# Side-chain swaps in an antibody Fv against NirD

A loop tyrosine stands out in this site on the nitrite reductase small subunit NirD, because both chains of the starting antibody Fv lie against it. Acidic and nonpolar residues share the surrounding surface. All structures and binding effects described here are computed, and none is measured.

Target sequence: MMKWIDIAEIDEFPSNTSKAVTVEGTKIAVFNLKGEFYAIEDACTHDYKTLTGGAIDGDQVICPWHGARFHIKTGEALSAPAYDPVATFTTRVENGMVQVAWIDE

Starting Fv: VH: QVQLVQSGAEVKKPGSSVKVSCKASGGSVSYKVLHWVRQAPGQGLEWMGGILLYYGETDYNQRFKGRVTITADESTSTAYMELSSLRSEDTAVYYCARFRFPTRGEQSSSYWGQGTLVTVSS VL: DIVMTQTPLSLSVTPGQPASISCRSSQSLLTPNGNSNLHWYLQKPGQSPQLLIYFASKRASGVPDRFSGSGSGTDFTLKISRVEAEDVGVYYCMQSYSPSPTFGQGTKLEIK

Folding the sequences together gives this model.
């Protein structure tokens, strides 16, 4: 079953920032990259600590805990100590609201 | 779908080195992890090391550190594993593999090369 | 290193009968998102390993539903509800919890 989860109004979501939401026990980090929105699981695959609060370097987020880099658009791990990707989630903007698709799987 | 094609079988003398190649076809190798796993005759699977292809960062099984060097050439979509100071115990089939287990498992994948037999004998 | 221990190391099964293979890890493979980072592979004679089960219980694409996995944390089981001739080979559990993956010793499945 798919549903859309509200994250933030687009005018309250600055470029080059992230916001976290928890859906059904899963933490999701949503990024605004120059007006395009991307969502990945907010958990480094190394130690499952959060990625929100990490530096954003272009299309990459740097885990604040151990420095693993993830590609924000694809979820792929780019540098040690993470090796597996994080999950990605579909985003949209609807009536000025940034939303993430949640599918139970 | 990505396929991993390895170089052919080799016979080597003790004390020499071998360099096995693993060429990816049918897809991008960027943003990927590639692993090397070996299997001695009649034995189980043993992880040797891996490489994060985007920056070329490597990690090695401590048992092999110092003898194993893993590299990649993005322009040819080819990774290499070099094992130095060969011993007869290094006789094995050497596999390259890409196994990915993302946080939501529906995107999981596992691709293995065909294996390269390296025989070390005097 | 995380040590993976399989039992039995060898299994002889009459076609159509069930089979069960156990895997135990030296430490918990459970991550905070609820997944156990334990995977099962089958290596058929003369072939490369192929993925059967990921995250303890999820079947890989194309794997028949007679294969199932269960367990969490440290104790895991692979079951084959009705063994067929094409199921012969060596089964391995593998952990991806640490940066240094490790495999169990393997369980050889034979048809008697």
């Amino acid at each position: 079953m798919m549903k859309w989860i509200d994250i933030a109004e687009i005018d309250e979501f600055p470029s080059n920032t992230s916001k976290a939401v928890t859906v059904e026990g899963t933490k999701i980090a949503v990024f605004n990259l120059k007006g395009e929105f991307y969502a990945i699981e907010d958990a480094c695959t190394h130690d499952y600590k959060t990625l929100t609060g990490g530096a954003i370097d272009g299309d990459q987020v740097i885990c604040p805990w151990h420095g693993a880099r993830f590609h924000i658009k694809t979820g792929e791990a780019l540098s040690a100590p993470a090796y597996d990707p994080v999950a990605t989630f579909t985003t949209r903007v609807e009536n000025g609201m940034v939303q993430v698709a949640w599918i139970d799987e | 779908q990505v396929q991993l094609v390895q170089s052919g079988a080799e016979v080597k003398k003790p004390g020499s080195s071998v360099k096995v190649s693993c060429k990816a076809s049918g897809g991008s190798v960027s943003y990927k992890v590639l692993h090397w796993v070996r299997q001695a005759p009649g034995q189980g699977l043993e992880w040797m090391g891996g490489i994060l292809l985007y920056y070329g960062e490597t990690d090695y099984n401590q048992r092999f550190k110092g003898r194993v060097t893993i590299t990649a050439d993005e322009s040819t979509s080819t990774a290499y594993m070099e094992l130095s100071s060969l011993r007869s115990e290094d006789t094995a089939v050497y596999y390259c593999a890409r196994f990915r287990f993302p946080t939501r498992g529906e995107q999981s994948s596992s691709y293995w090369g065909q294996g390269t037999l390296v025989t070390v004998s005097s | 290193d995380i040590v993976m221990t399989q039992t039995p190391l060898s299994l002889s099964v009459t076609p159509g009968q069930p089979a069960s293979i156990s895997c135990r890890s030296s430490q918990s493979l459970l991550t905070p998102n609820g997944n156990s980072n334990l995977h099962w592979y089958l290596q058929k004679p003369g072939q490369s390993p192929q993925l059967l089960i990921y995250f303890a219980s999820k079947r890989a694409s194309g794997v028949p539903d007679r294969f199932s996995g269960s367990g969490s944390g440290t104790d895991f089981t692979l079951k084959i509800s009705r063994v067929e001739a094409e199921d012969v080979g060596v089964y391995y559990c593998m952990q991806s919890y640490s940066p240094s993956p490790t495999f169990g010793q393997g369980t050889k499945l034979e048809i008697k």

Numbering is sequential along each chain, making that tyrosine target Tyr83. Each step modifies the baseline, the best design so far.

## Step 1: heavy-chain R100Y

The R100Y variant's predicted affinity sinks far below the baseline. In CDR-H3, Arg100 forms a salt bridge with target Glu76 and rests against target Pro85. Tyrosine cannot supply that charge, which may explain why the variant has no reliable placement.

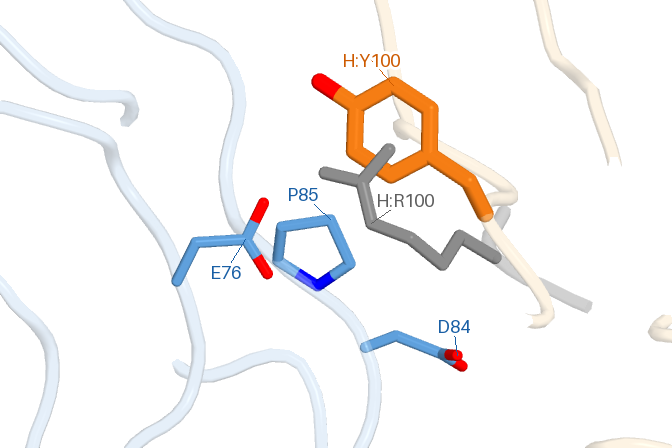
Heavy-chain R100Y, with the old side chain gray, the new one orange, and target Glu76, Asp84 and Pro85 blue. Each close-up shows one of several predicted models, with close polar atoms joined by dashes; only those that persist from model to model count as bonds in the text.

## Step 2: heavy-chain K32G, light-chain N37K

With K32G and N37K, the modelled grip tightens greatly. In CDR-L1, Asn37 only grazes target Tyr48, whereas Lys37 forms a salt bridge with target Asp84. CDR-H1 position 32 has little target contact either way. The charge pair plausibly helps, but this step cannot separate the swaps. Both carry forward.

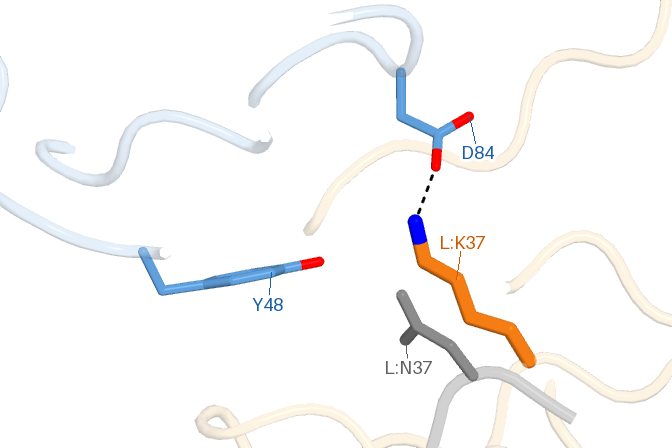
Light-chain N37K beside target Tyr48 and Asp84.

## Step 3: heavy-chain E106H, light-chain K37Y

Together, E106H and K37Y are predicted to leave the Fv binding far less tightly. His106 in CDR-H3 removes a negative charge near target Glu105. Light-chain Tyr37 hydrogen-bonds to target Tyr48 but gives up the bridge to target Asp84, a loss that may outweigh any relief from repulsion.

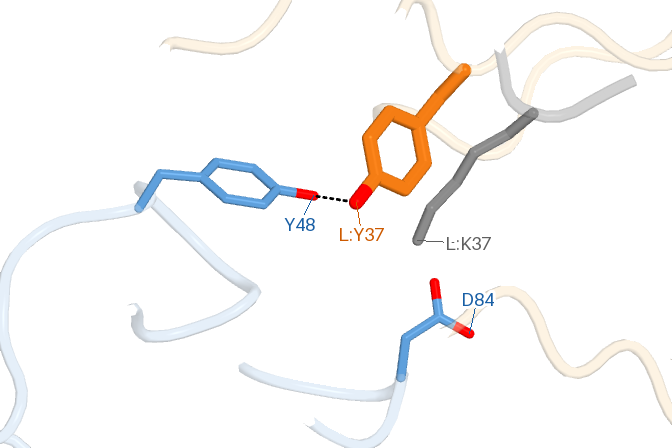
Light-chain K37Y beside target Tyr48 and Asp84.

## Step 4: heavy-chain E57R

The E57R form is predicted to perform better than the baseline. In CDR-H2, Glu57 touches target Ser79 and hydrogen-bonds to the target's Ala80 backbone. Arg57 lies against target Ala80 and Tyr83 and hydrogen-bonds to the tyrosine, as heavy-chain Asp59 now does. Fuller engagement of that residue likely helps, and the swap is kept.

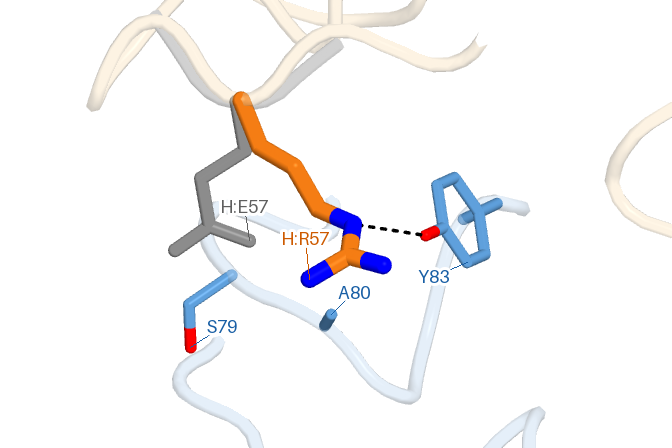
Heavy-chain E57R with target Ser79, Ala80 and Tyr83.

## Step 5: heavy-chain Q107R

Q107R is a predicted wash. In CDR-H3, Gln107 contacts target Ala87 and hydrogen-bonds to the target's Thr88 backbone, while arginine only brushes Thr88. A new hydrogen bond from heavy-chain Arg104 to target Thr26 may compensate. Glutamine stays.

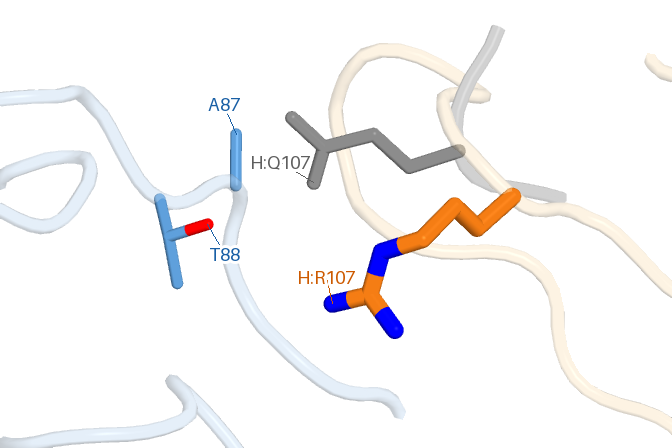
Heavy-chain Q107R near target Ala87 and Thr88.

## Step 6: heavy-chain G32R and R100S

With G32R and R100S, computed affinity falls far below the baseline. Serine cannot keep Arg100's salt bridge to target Glu76, and arginine adds bulk where Gly32 skims the target. No dependable complex emerges, and either swap could be responsible.

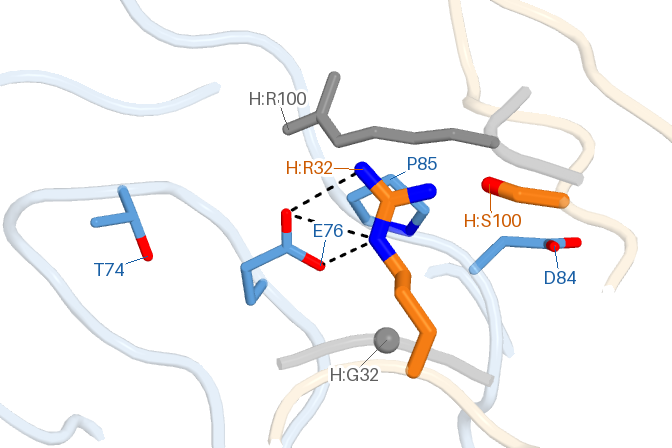
Heavy-chain G32R and R100S with target Thr74, Glu76, Asp84 and Pro85.

## Step 7: light-chain S96T

The S96T variant's modelled grip neither tightens nor loosens. Either side chain in CDR-L3 scarcely reaches target Asp84, so the added methyl group appears to have little to act on. Serine stays.

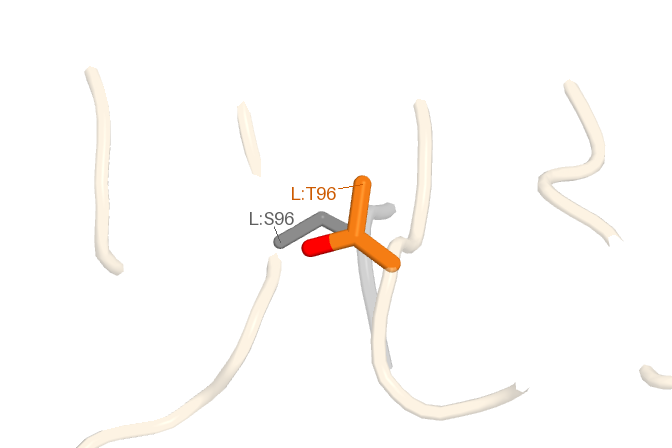
Light-chain S96T, with no target residue close enough to draw.

## Step 8: heavy-chain Y31R and T103Y

Y31R with T103Y is expected to leave binding much weaker. Tyr31 in CDR-H1 lies against target His71, Glu76 and Leu78. Thr103 in CDR-H3 hydrogen-bonds to target Glu41 and the target backbone at Pro85 and Ala87. The variant cannot be placed confidently, perhaps through lost aromatic packing, crowding at position 103, or both.

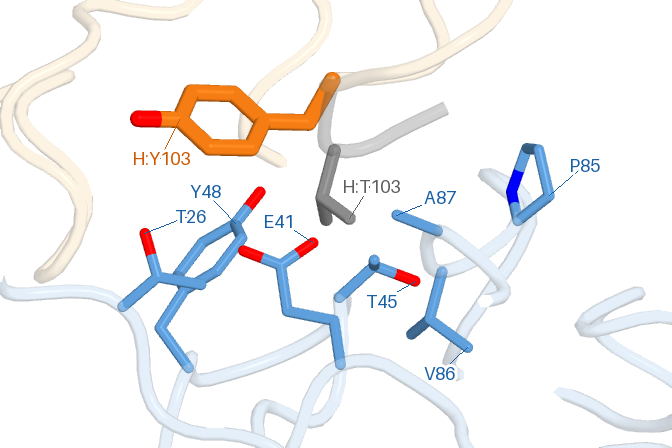
Heavy-chain T103Y amid target residues including Glu41, Pro85 and Ala87.

## Step 9: heavy-chain P102S

The P102S form is predicted to perform on a par with the baseline. Pro102 in CDR-H3 rests on target Pro85, while serine only grazes target Ala87. Heavy-chain Thr103 loses its bonds to the target backbone, but heavy-chain Arg104 gains a possibly offsetting salt bridge with target Glu105. The swap is not kept.

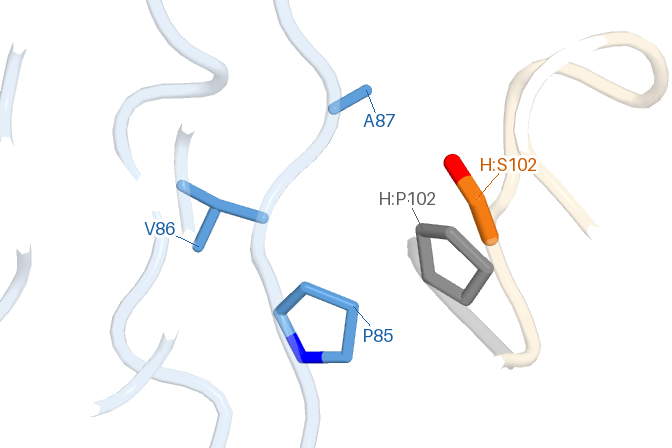
Heavy-chain P102S beside target Pro85, Val86 and Ala87.

## Step 10: heavy-chain Y55T and R57L

Y55T plus R57L brings a large predicted impairment. In CDR-H2, Tyr55 hydrogen-bonds to target Gln60 and covers target Arg69, Leu78 and Ser79; threonine retains only Ser79. Leu57 loses arginine's hydrogen bond and close packing with target Tyr83. Both replacements seem too short to maintain these contacts.

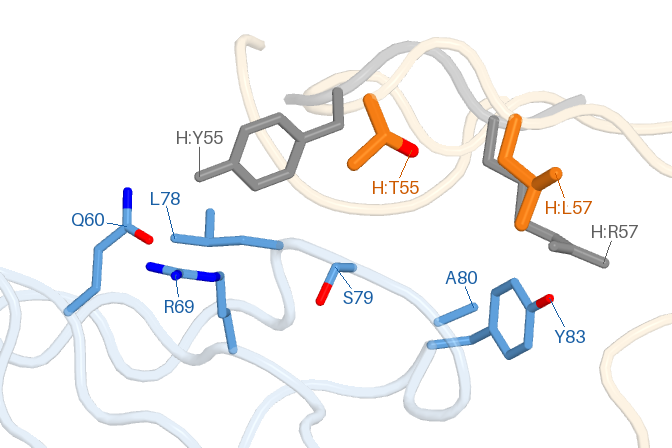
Heavy-chain Y55T and R57L with target residues including Gln60, Leu78 and Tyr83.

## Step 11: heavy-chain G32N

The G32N variant's predicted affinity drops far below the baseline. Both residues make only marginal contact with target Glu76, so the contacts do not explain the result. CDR-H1 may need glycine's small size or backbone freedom here.

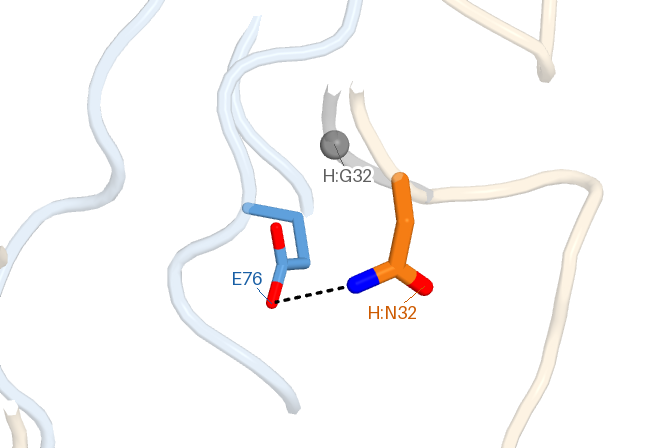
Heavy-chain G32N near target Glu76.

## Step 12: heavy-chain L52Q

The modelled grip of the L52Q variant loosens. Leu52 in CDR-H2 sits against target Leu78, Ser79 and Tyr83. Glutamine adds hydrogen bonds to the target backbone at Ala77, Ala80 and Ala82 but loses the tyrosine contact. Those bonds may not repay the cost of stripping water from a polar amide.

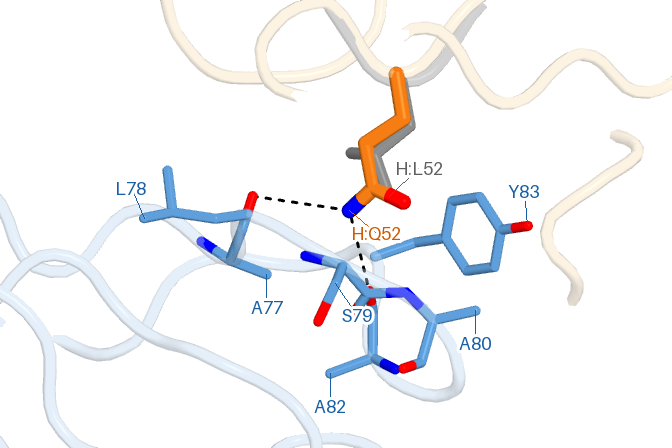
Heavy-chain L52Q with target residues including Leu78, Ser79 and Tyr83.

## Step 13: light-chain K37I

K37I is predicted to leave the Fv binding far less tightly. Lys37 pairs with target Asp84 and hydrogen-bonds to target Tyr48. Isoleucine's side chain can do neither, and the variant's placement is uncertain. This lone swap suggests that the charged amine matters.

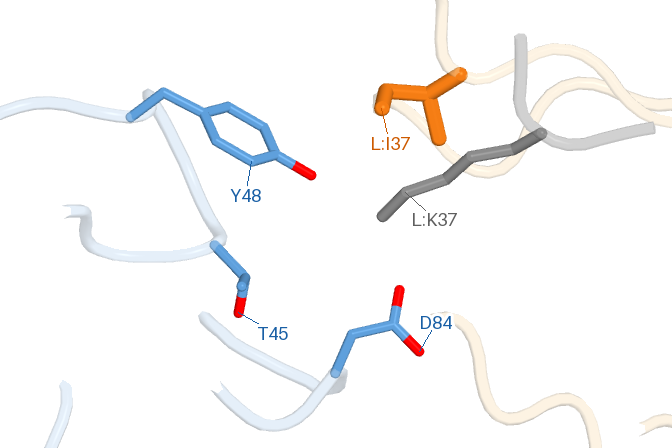
Light-chain K37I with target Thr45, Tyr48 and Asp84.

## Step 14: heavy-chain R104A

The R104A form is expected to perform worse than the baseline. Arg104 in CDR-H3 stretches across target Ala87, Phe89 and Trp102 and hydrogen-bonds to the target's Ile103 backbone. Alanine offers only a backbone hydrogen bond to target Glu41, apparently too little to replace that packing.

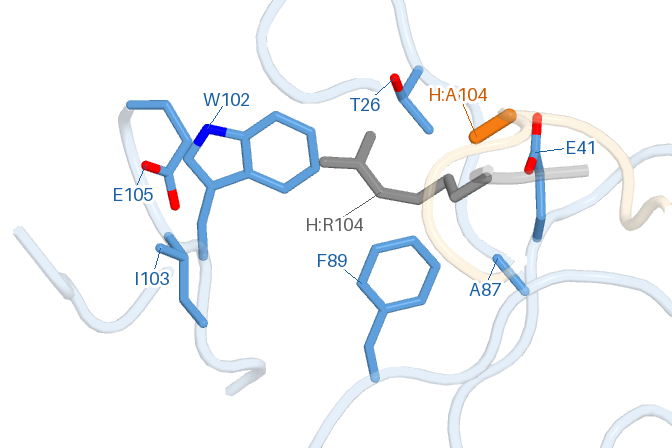
Heavy-chain R104A with target residues including Glu41, Phe89 and Trp102.

## Step 15: heavy-chain P102V

P102V is a predicted improvement and carries forward. Valine keeps proline's contact with target Pro85 and adds target Ala87, while heavy-chain Arg104 and Gly105 gain contacts with target Glu105. Heavy-chain Thr103 loses its bonds to the target backbone, as it does with serine, so valine's nonpolar packing plausibly makes the difference.

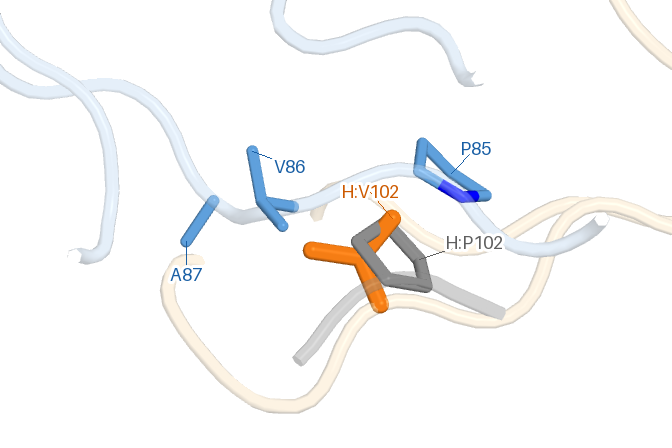
Heavy-chain P102V beside target Pro85, Val86 and Ala87.

## Step 16: heavy-chain R100L

The R100L variant's computed affinity sinks below the baseline. Leucine hardly reaches target Glu76 or Pro85, both of which arginine engages. Heavy-chain Arg98 takes up a salt bridge with that glutamate, which may cushion the loss.

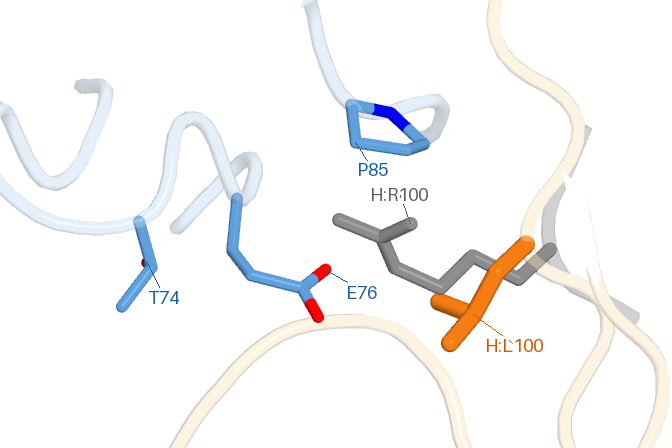
Heavy-chain R100L with target Thr74, Glu76 and Pro85.

## Step 17: heavy-chain G32L and Y54L

With G32L and Y54L, the predicted grip loosens sharply. Tyr54 in CDR-H2 leans on target Leu78 and Gly32 skims the target, but neither leucine holds a lasting contact. Heavy-chain Leu52 and Tyr55 also lose some packing, suggesting a shifted fit that either swap could cause.

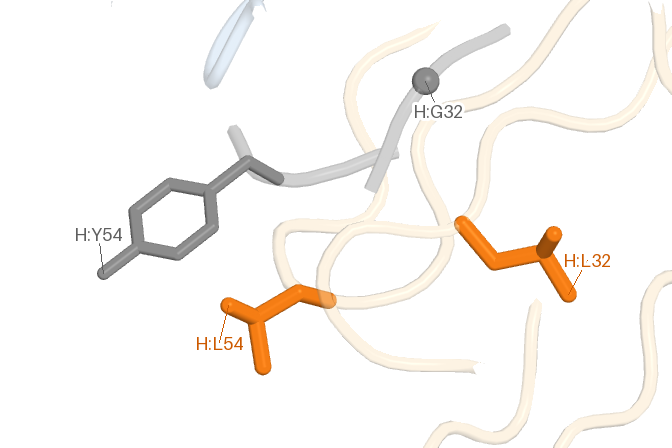
Heavy-chain G32L and Y54L, with the old binder laid onto the new pose and no target residue close enough to draw.

## Step 18: heavy-chain Q107N

Q107N is expected to leave binding about as tight. The shorter amide loses glutamine's hydrogen bond to the target's Thr88 backbone. As with Q107R, that bond seems to contribute little. Glutamine stays.

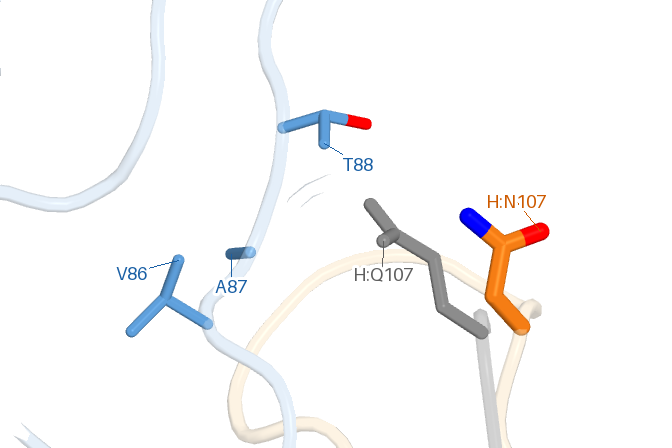
Heavy-chain Q107N near target Val86, Ala87 and Thr88.

## The resulting design

The best design overall comes from step 15 and combines heavy-chain K32G, E57R and P102V with light-chain N37K. Its predicted binding is far better than the starting Fv's, and its interface is modelled with confidence.

Final Fv: VH: QVQLVQSGAEVKKPGSSVKVSCKASGGSVSYGVLHWVRQAPGQGLEWMGGILLYYGRTDYNQRFKGRVTITADESTSTAYMELSSLRSEDTAVYYCARFRFVTRGEQSSSYWGQGTLVTVSS VL: DIVMTQTPLSLSVTPGQPASISCRSSQSLLTPNGNSKLHWYLQKPGQSPQLLIYFASKRASGVPDRFSGSGSGTDFTLKISRVEAEDVGVYYCMQSYSPSPTFGQGTKLEIK

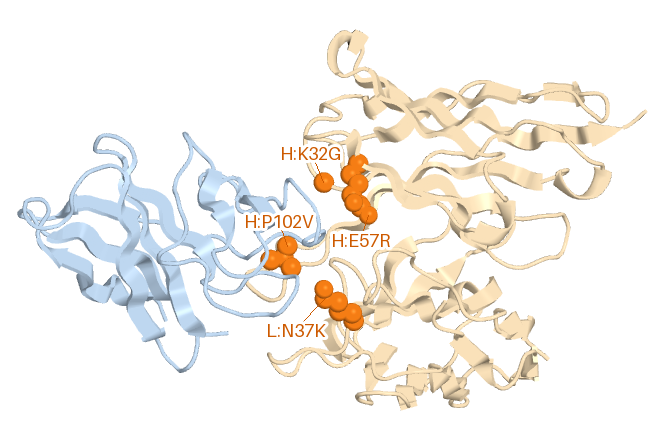
The whole final complex, with the target pale blue, the binder pale orange and side chains that differ from the start as orange spheres.

## What NirD wants from a binder

The predictions favor positive charges facing the target's acids: heavy-chain Arg100 at target Glu76 and light-chain Lys37 at target Asp84. Around target Tyr83, they favor nonpolar Leu52 and long, hydrogen-bonding Arg57 on the heavy chain. In CDR-H3, they prefer compact Val102 against target Pro85 and Ala87, and far-reaching Arg104 across target Phe89 and Trp102. Heavy-chain position 32 does best as glycine.

Heavy-chain Tyr31, Tyr54, Tyr55 and Thr103 also appear worth keeping, although the evidence comes only from paired swaps. Heavy-chain position 107 and light-chain position 96 tolerate the changes tried. The predictions argue against neutralizing the charges facing target Glu76 and Asp84, enlarging heavy-chain Gly32, shortening side chains that span the target surface, and trading nonpolar packing at heavy-chain position 52 for extra hydrogen bonds.